Biochemist: The target is small ribosomal subunit protein bS6 from a Deltaproteobacteria bacterium.

Target: MQQYETLFVLHPEVPEAHVREIIERAKKLLEGMGAQVGQVHEWGLRDLAYPIQKLRRGNYVVIEYAATGEAVRELERTLRIADEVLRYISVRAAEVTRKVRPSRRKPVRPAAVADAPATVE

Starting minibinder: SRRRNRRIYYIMLLLYGEEFEDYLDRMAEALERGDDERFEEILDELYEEDPPVKKEMEEIMEAEQ

Predicted starting complex, target first:
């Protein structure tokens, strides 16, 4: 078990209720793999000084947790394929990483509007 | 502090990784050496060049407290 932080940016059109759902799914994924979730920081929708994928706003989330490396990789796999996620990075305490991981490219708007049917995993 | 400087670095890497590659490399080097004073010097240089980035980072760091 190691201490990790995962930081990610969500598409600005994702509603706050859906942001909370994404966070809860991430927490359940981690906990189901034996992780201990600590603090979650939601900084809200903010203007970006520099665009991400040509978007000038984004929503920031940080999840602090203790987990195995396998749990981190599984969380990152789900973030990589999620239409709502623009960028993510995971860091282990006491390491310095130099890579940001982009999410899947989004040639069209994400289908994360409130009335969309839930996707079962 | 070292923990605060680490968090600043990772937020900047996440948000501005493509825009400030040279600054971020220098900041990462300072973090690897544990040289907080050098990290803060590099950060101040960046903030002088880009006041909107400074404002955004200060708001984020205040919200984290």
């Amino acid at each position: 078990m190691q201490q990790y932080e995962t930081l990610f940016v969500l598409h600005p059109e994702v509603p706050e209720a859906h942001v909370r759902e994404i966070i809860e799914r991430a927490k359940k994924l981690l906990e189901g793999m034996g992780a201990q979730v600590g603090q979650v920081h939601e900084w809200g929708l903010r203007d970006l000084a520099y665009p991400i994928q040509k978007l000038r706003r984004g929503n920031y989330v940080v999840i602090e947790y203790a987990a195995t490396g396998e749990a981190v990789r599984e969380l990152e796999r789900t973030l990589r394929i999620a239409d709502e996620v623009l960028r993510y990075i995971s860091v282990r305490a006491a390491e310095v990483t130099r890579k940001v991981r982009p999410s899947r490219r989004k040639p069209v708007r994400p289908a994360a509007v409130a009335d969309a049917p839930a996707t079962v995993e | 502090s070292r923990r605060r400087n680490r968090r600043i670095y990772y937020i900047m890497l996440l948000l501005y990784g493509e825009e400030f590659e040279d600054y971020l490399d220098r900041m990462a080097e300072a973090l690897e050496r544990g040289d907080d004073e050098r990290f803060e010097e590099i950060l101040d240089e960046l903030y002088e060049e880009d006041p909107p980035v400074k404002k955004e980072m200060e708001e984020i760091m205040e919200a984290e407290q």

All structures and binding outcomes here come from computation rather than experiment.

In the first trial, does binding drop with binder Glu18 to Asp?

Structural biologist: No, predicted binding stays about level. Glu18, in helix 1, grazes target Arg87. The shorter Asp forms a salt bridge there without evident benefit, so the starting design remains the running best.

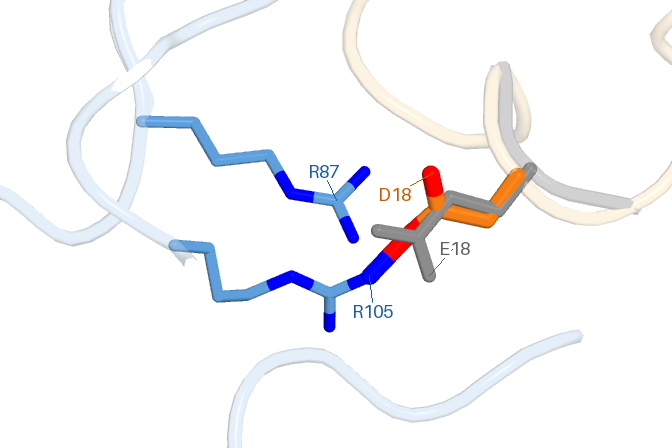
Glu18 to Asp near target Arg87 and Arg105, with the old side chain gray, the new orange and target residues blue. Dashes in these pictures mark polar contacts in a single prediction; the text counts only contacts that most of the models share.

Biochemist: Does Gly17 to Leu with Glu18 to Arg gain or lose affinity?

Structural biologist: It loses a great deal of predicted affinity. Both original residues brush target Arg87, and the variant has no reliable pose. Added bulk or charge repulsion could be responsible.

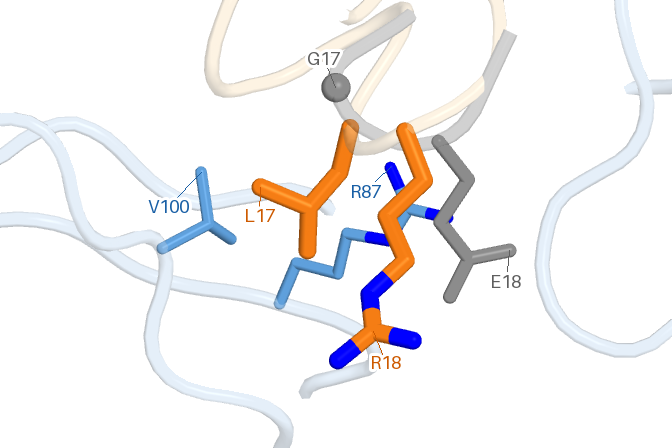
Gly17 to Leu and Glu18 to Arg, overlaid on the earlier pose near target Arg87 and Val100.

Biochemist: What's the verdict on Tyr16 to Leu?

Structural biologist: Very unfavourable; modelled binding falls sharply. Binder Tyr16 rests against Tyr50 in a target loop, and with Leu the docking becomes uncertain. That contact probably needs a broad aromatic ring.

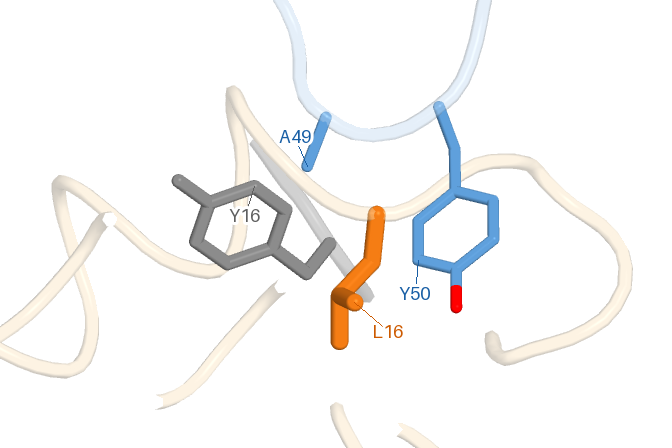
Tyr16 to Leu beside target Ala49 and Tyr50.

Biochemist: Leu14 to Lys with Phe20 to Lys: keep or toss?

Structural biologist: Toss; predicted binding is far worse. Binder Leu14 sits against target strand residues Leu7, Phe8, Val9, Arg87 and Tyr88, while the loop residue Phe20 meets target Tyr50. Both changes put charge into hydrophobic contacts, and no convincing complex emerges.

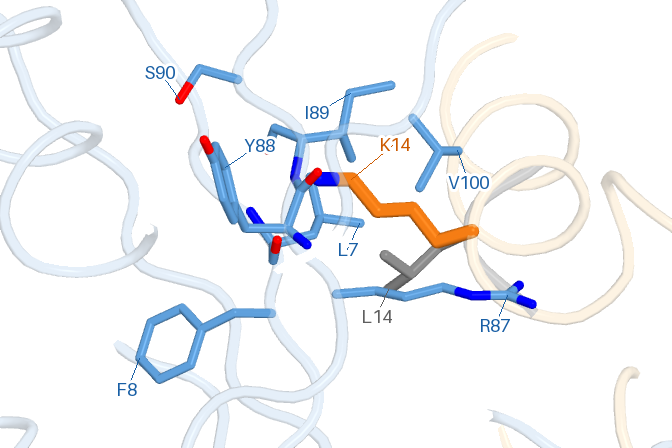
Leu14 to Lys, overlaid on the earlier pose near target Leu7, Phe8 and Tyr88.

Biochemist: Would Tyr9 to Ala with Glu18 to Trp hurt?

Structural biologist: Yes, it's predicted to hurt, and the pose becomes doubtful. Binder Tyr9 covers target Val96 and hydrogen-bonds to the Thr97 backbone. Ala lacks that reach, though bulky Trp near target Arg87 may also contribute.

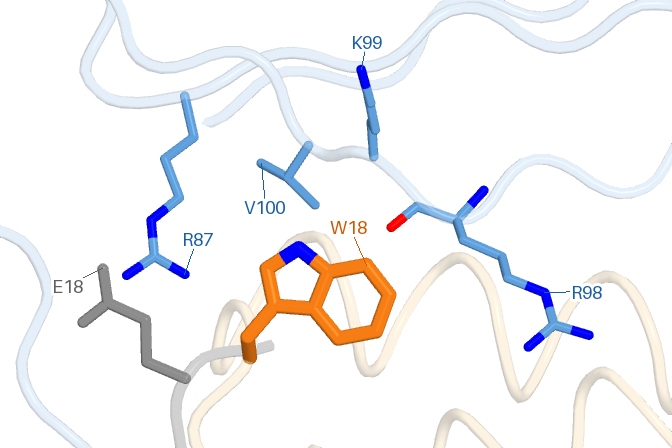
Glu18 to Trp, overlaid on the earlier pose near target Arg87 and Lys99.

Biochemist: Does binding go down after Leu13 to Phe with Val53 to Lys?

Structural biologist: Yes, steeply in the prediction, with no dependable pose. Binder Leu13 nestles against target Ile89, Arg98 and Lys99, and Val53, in helix 4, against target Tyr50. Phe might crowd its site, or Lys might spoil a nonpolar contact.

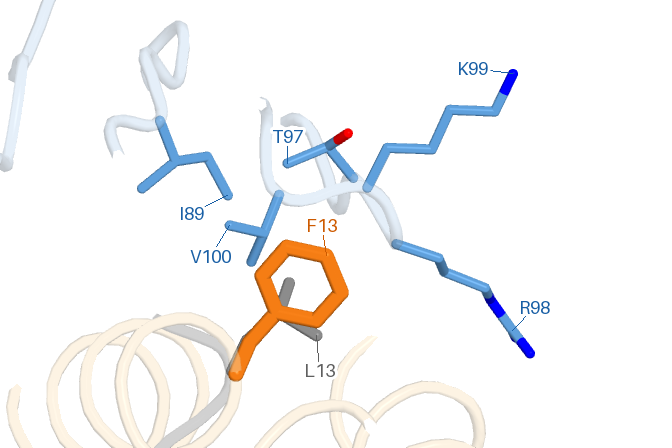
Leu13 to Phe, overlaid on the earlier pose near target Ile89, Arg98 and Lys99.

Biochemist: Is affinity gained or lost with Val53 to Asp alone?

Structural biologist: Much predicted affinity is lost, along with any clear placement. Burying a carboxylate against target Tyr50 is probably costly, which suggests this position needs a nonpolar side chain.

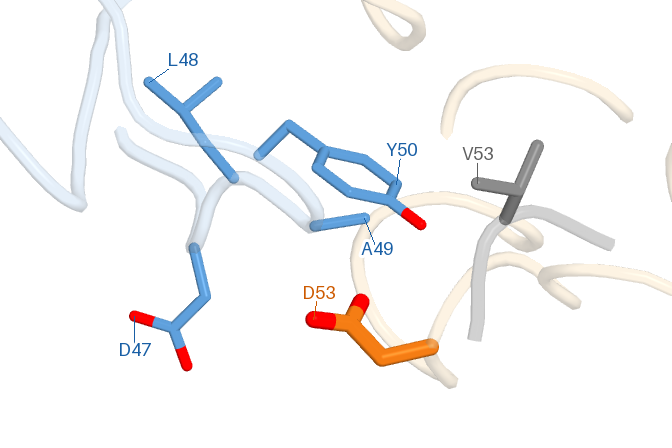
Val53 to Asp, overlaid on the earlier pose near target Leu48 and Tyr50.

Biochemist: How would you judge Tyr10 to Asn?

Structural biologist: Favourable; predicted binding rises, making this the running best. Binder Tyr10 touches target Ile89, Val91 and Thr97 and hydrogen-bonds to the Glu95 and Thr97 backbone. Asn retains only Val91, and some contacts elsewhere disappear. However, binder Leu13 now reaches target Thr97, Leu14 reaches Ile89, and Leu15 bonds to Arg87 through the backbone. The smaller residue may let helix 1 settle better.

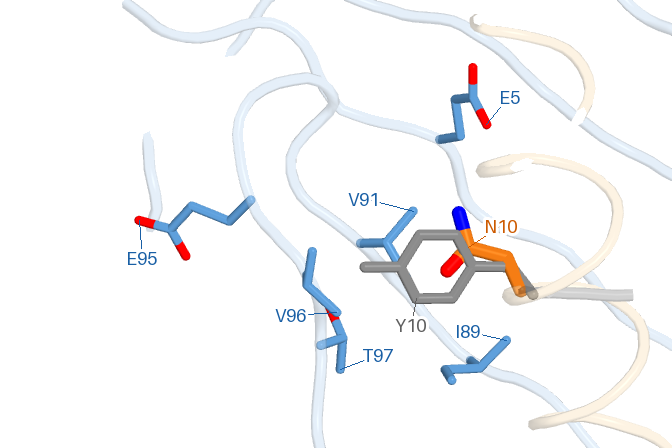
Tyr10 to Asn near target Ile89, Val91, Glu95 and Thr97.

Biochemist: Keep or toss Arg6 to Glu with Phe20 to Tyr?

Structural biologist: Toss; computed binding worsens. Binder Tyr20 adds a hydrogen bond to target Tyr50, but Glu6 loses arginine's bond to the target Glu95 backbone and only skims Ala94. Binder Leu13 also leaves target Thr97. Neither change can be singled out.

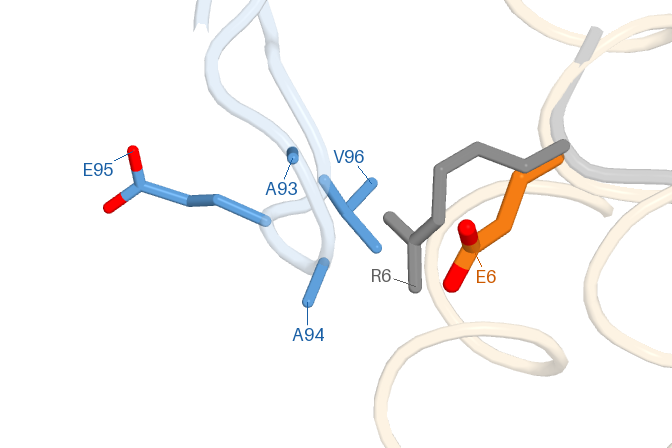
Arg6 to Glu near target Ala94 and Glu95.

Biochemist: Would Phe20 to Tyr with Glu59 to Leu harm binding?

Structural biologist: Yes, the prediction is weaker. Binder Tyr20 again adds that bond, while position 59 hardly meets target Arg46 as either residue. The contacts don't explain the decline.

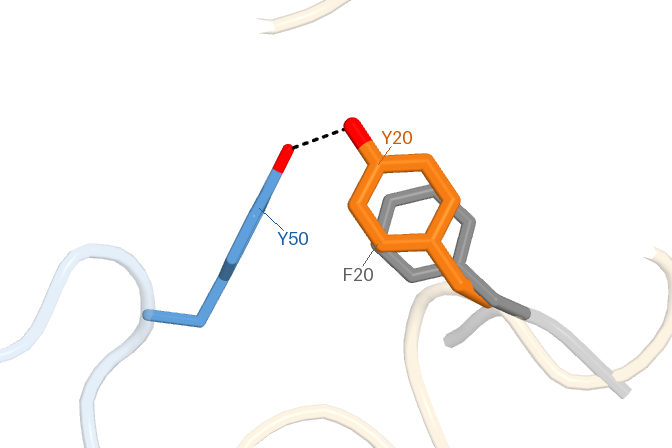
Phe20 to Tyr beside target Tyr50.

Biochemist: Does binding fall with Arg6 to Glu and Arg7 to Lys?

Structural biologist: Yes, predicted binding falls. Binder Arg6's bond to target Glu95 disappears, as do Arg7's salt bridges to target Glu5 and Glu64. Neither replacement holds a stable contact, and gains elsewhere don't compensate. Arginine's broad, charged tip may bridge those acids better than lysine's.

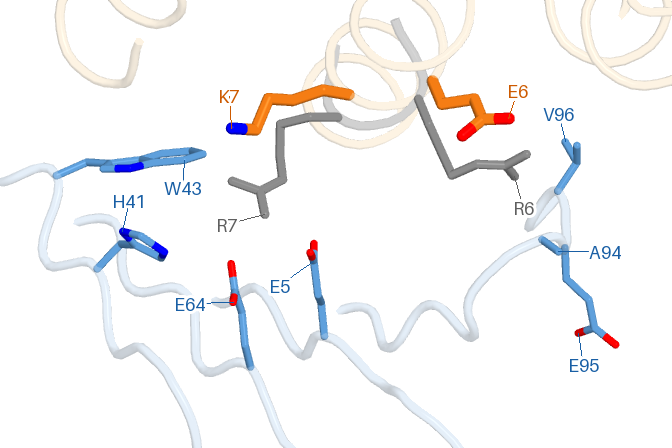
Arg6 to Glu and Arg7 to Lys near target Glu5, Glu64 and Glu95.

Biochemist: Does Ile11 to Val with Gly17 to Arg gain or lose affinity?

Structural biologist: It gains a lot of predicted affinity and becomes the running best. Binder Val11 preserves isoleucine's contact with target Trp43. Gly17 has no lasting contact here, while Arg17 approaches the like-charged target Lys99. The contacts don't account for the gain; replacing glycine might steady the helix, but neither change is isolated.

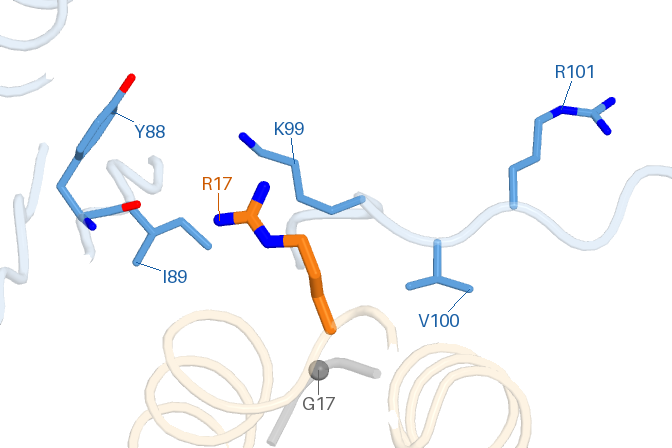
Gly17 to Arg near target Lys99, Val100 and Arg101.

Biochemist: Your verdict on Glu21 to Phe?

Structural biologist: Strongly unfavourable for predicted binding, with no trustworthy pose. Binder Glu21, in helix 2, has no persistent target contact, so lost contacts offer no explanation. The large ring might disturb the binder's own packing.

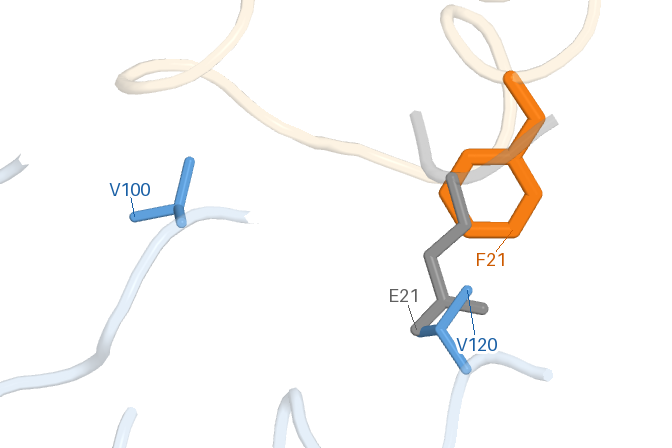
Glu21 to Phe with target Val100 and Val120.

Biochemist: Leu24 to Trp with Glu56 to Lys: keep or toss?

Structural biologist: Toss; modelled binding drops heavily and the pose is unresolved. Binder Glu56 lies against target Leu48 and Ala49, hydrogen-bonding to the latter's backbone, which Lys may be unable to mimic. Binder Leu24 has no regular target contact, but Trp could strain the fold.

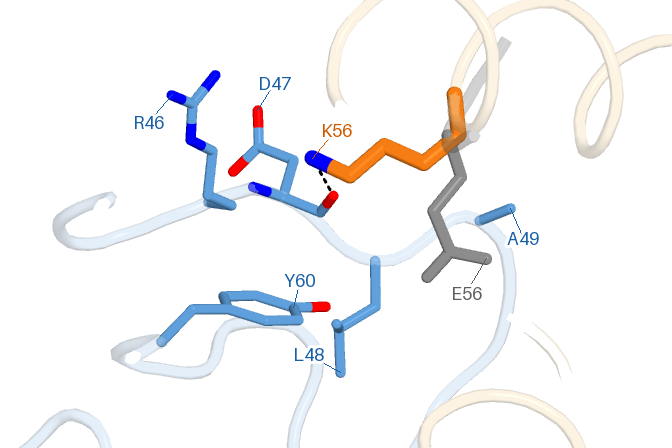
Glu56 to Lys near target Leu48, Ala49 and Tyr60.

Biochemist: Would Arg2 to Asn with Glu21 to Ala hurt?

Structural biologist: No, it's predicted to help, and becomes the running best. Neither position engages the target steadily, before or after. Binder Arg17 now lies against target Lys99, so the benefit may be indirect, and belongs to the pair.

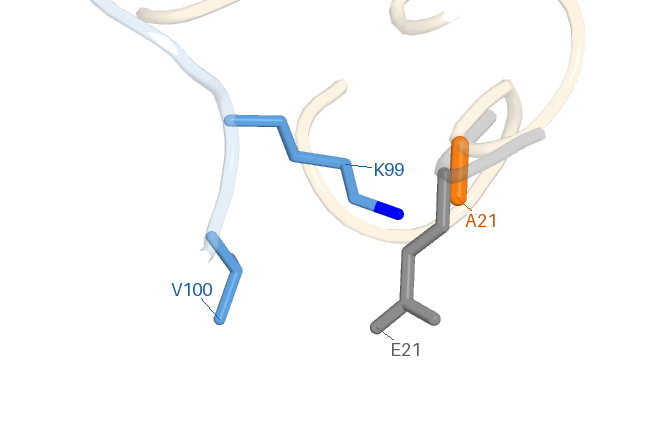
Glu21 to Ala near target Lys99 and Val100.

Biochemist: Does binding decline after Arg6 to Ser with Leu15 to Val?

Structural biologist: Yes, in the model it declines. Binder Ser6 loses arginine's slight touch on target Ala93 and Glu95. Binder Val15 keeps leucine's contacts with target Tyr60 and Arg87 and adds Trp43. But the pose shifts, and despite other new contacts, binder Tyr9 releases target Val96 and Thr97, which may explain the loss.

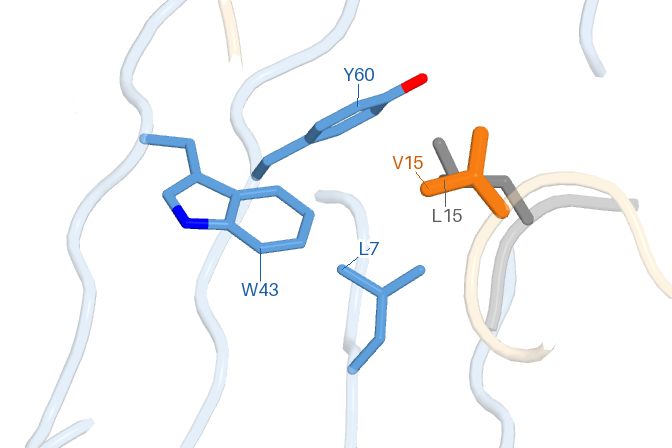
Leu15 to Val near target Leu7, Trp43 and Tyr60, with the old binder overlaid on the new pose.

Biochemist: Is affinity gained or lost with Leu14 to Lys alone?

Structural biologist: Predicted affinity plunges, and no credible pose remains. Binder Leu14 is surrounded by target Leu7, Val9, Tyr60, Arg87, Tyr88 and Ile89. This largely hydrophobic site probably cannot accommodate a charge, consistent with the earlier paired change.

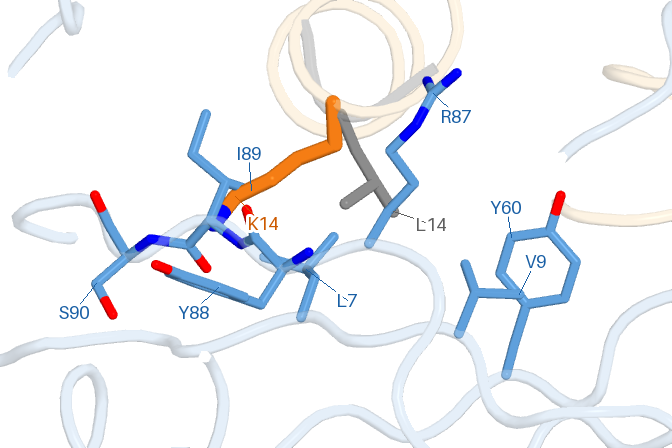
Leu14 to Lys, overlaid on the earlier pose near target Leu7, Val9 and Ile89.

Biochemist: Which design is best overall?

Structural biologist: The one carrying Arg2 to Asn, Tyr10 to Asn, Ile11 to Val, Gly17 to Arg and Glu21 to Ala. Its modelled interface is confident, and its predicted binding far exceeds the starting design's.

Final sequence: SNRRNRRIYNVMLLLYREEFADYLDRMAEALERGDDERFEEILDELYEEDPPVKKEMEEIMEAEQ

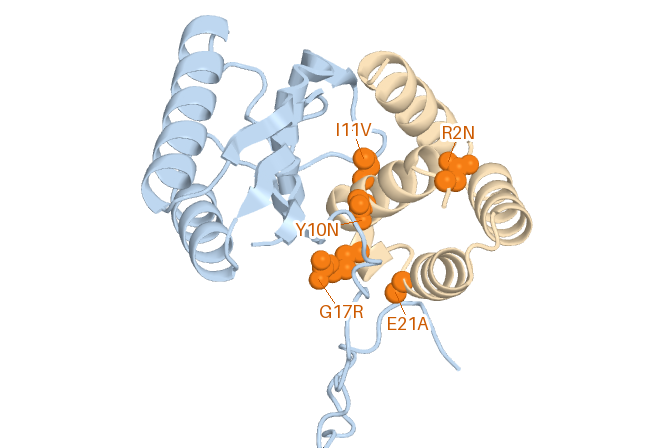
The final complex, with the target pale blue, the binder pale orange and changed side chains as orange spheres.

Biochemist: What does this target want from a binder?

Structural biologist: The predictions favor a nonpolar centre: binder Leu14 on the target's strands, flanked by Leu13 and Leu15, with Val11 and Ile60 on target Trp43. Target Tyr50 suits aromatic Tyr16 and nonpolar Val53 from the binder.

Around that centre, the models retain binder Arg7 against target Glu5 and Glu64, Asp25 and Glu32 against target Arg98, and Tyr9 and Glu56 bonding to target backbone, though none is changed alone. They prefer Asn to Tyr at binder position 10, and favor Val11 with Arg17 and Asn2 with Ala21 as pairs.

They disfavor charge at binder positions 14 and 53, Leu at 16 and Phe at 21. An extra salt bridge or hydrogen bond at the edge does not by itself ensure better predicted binding.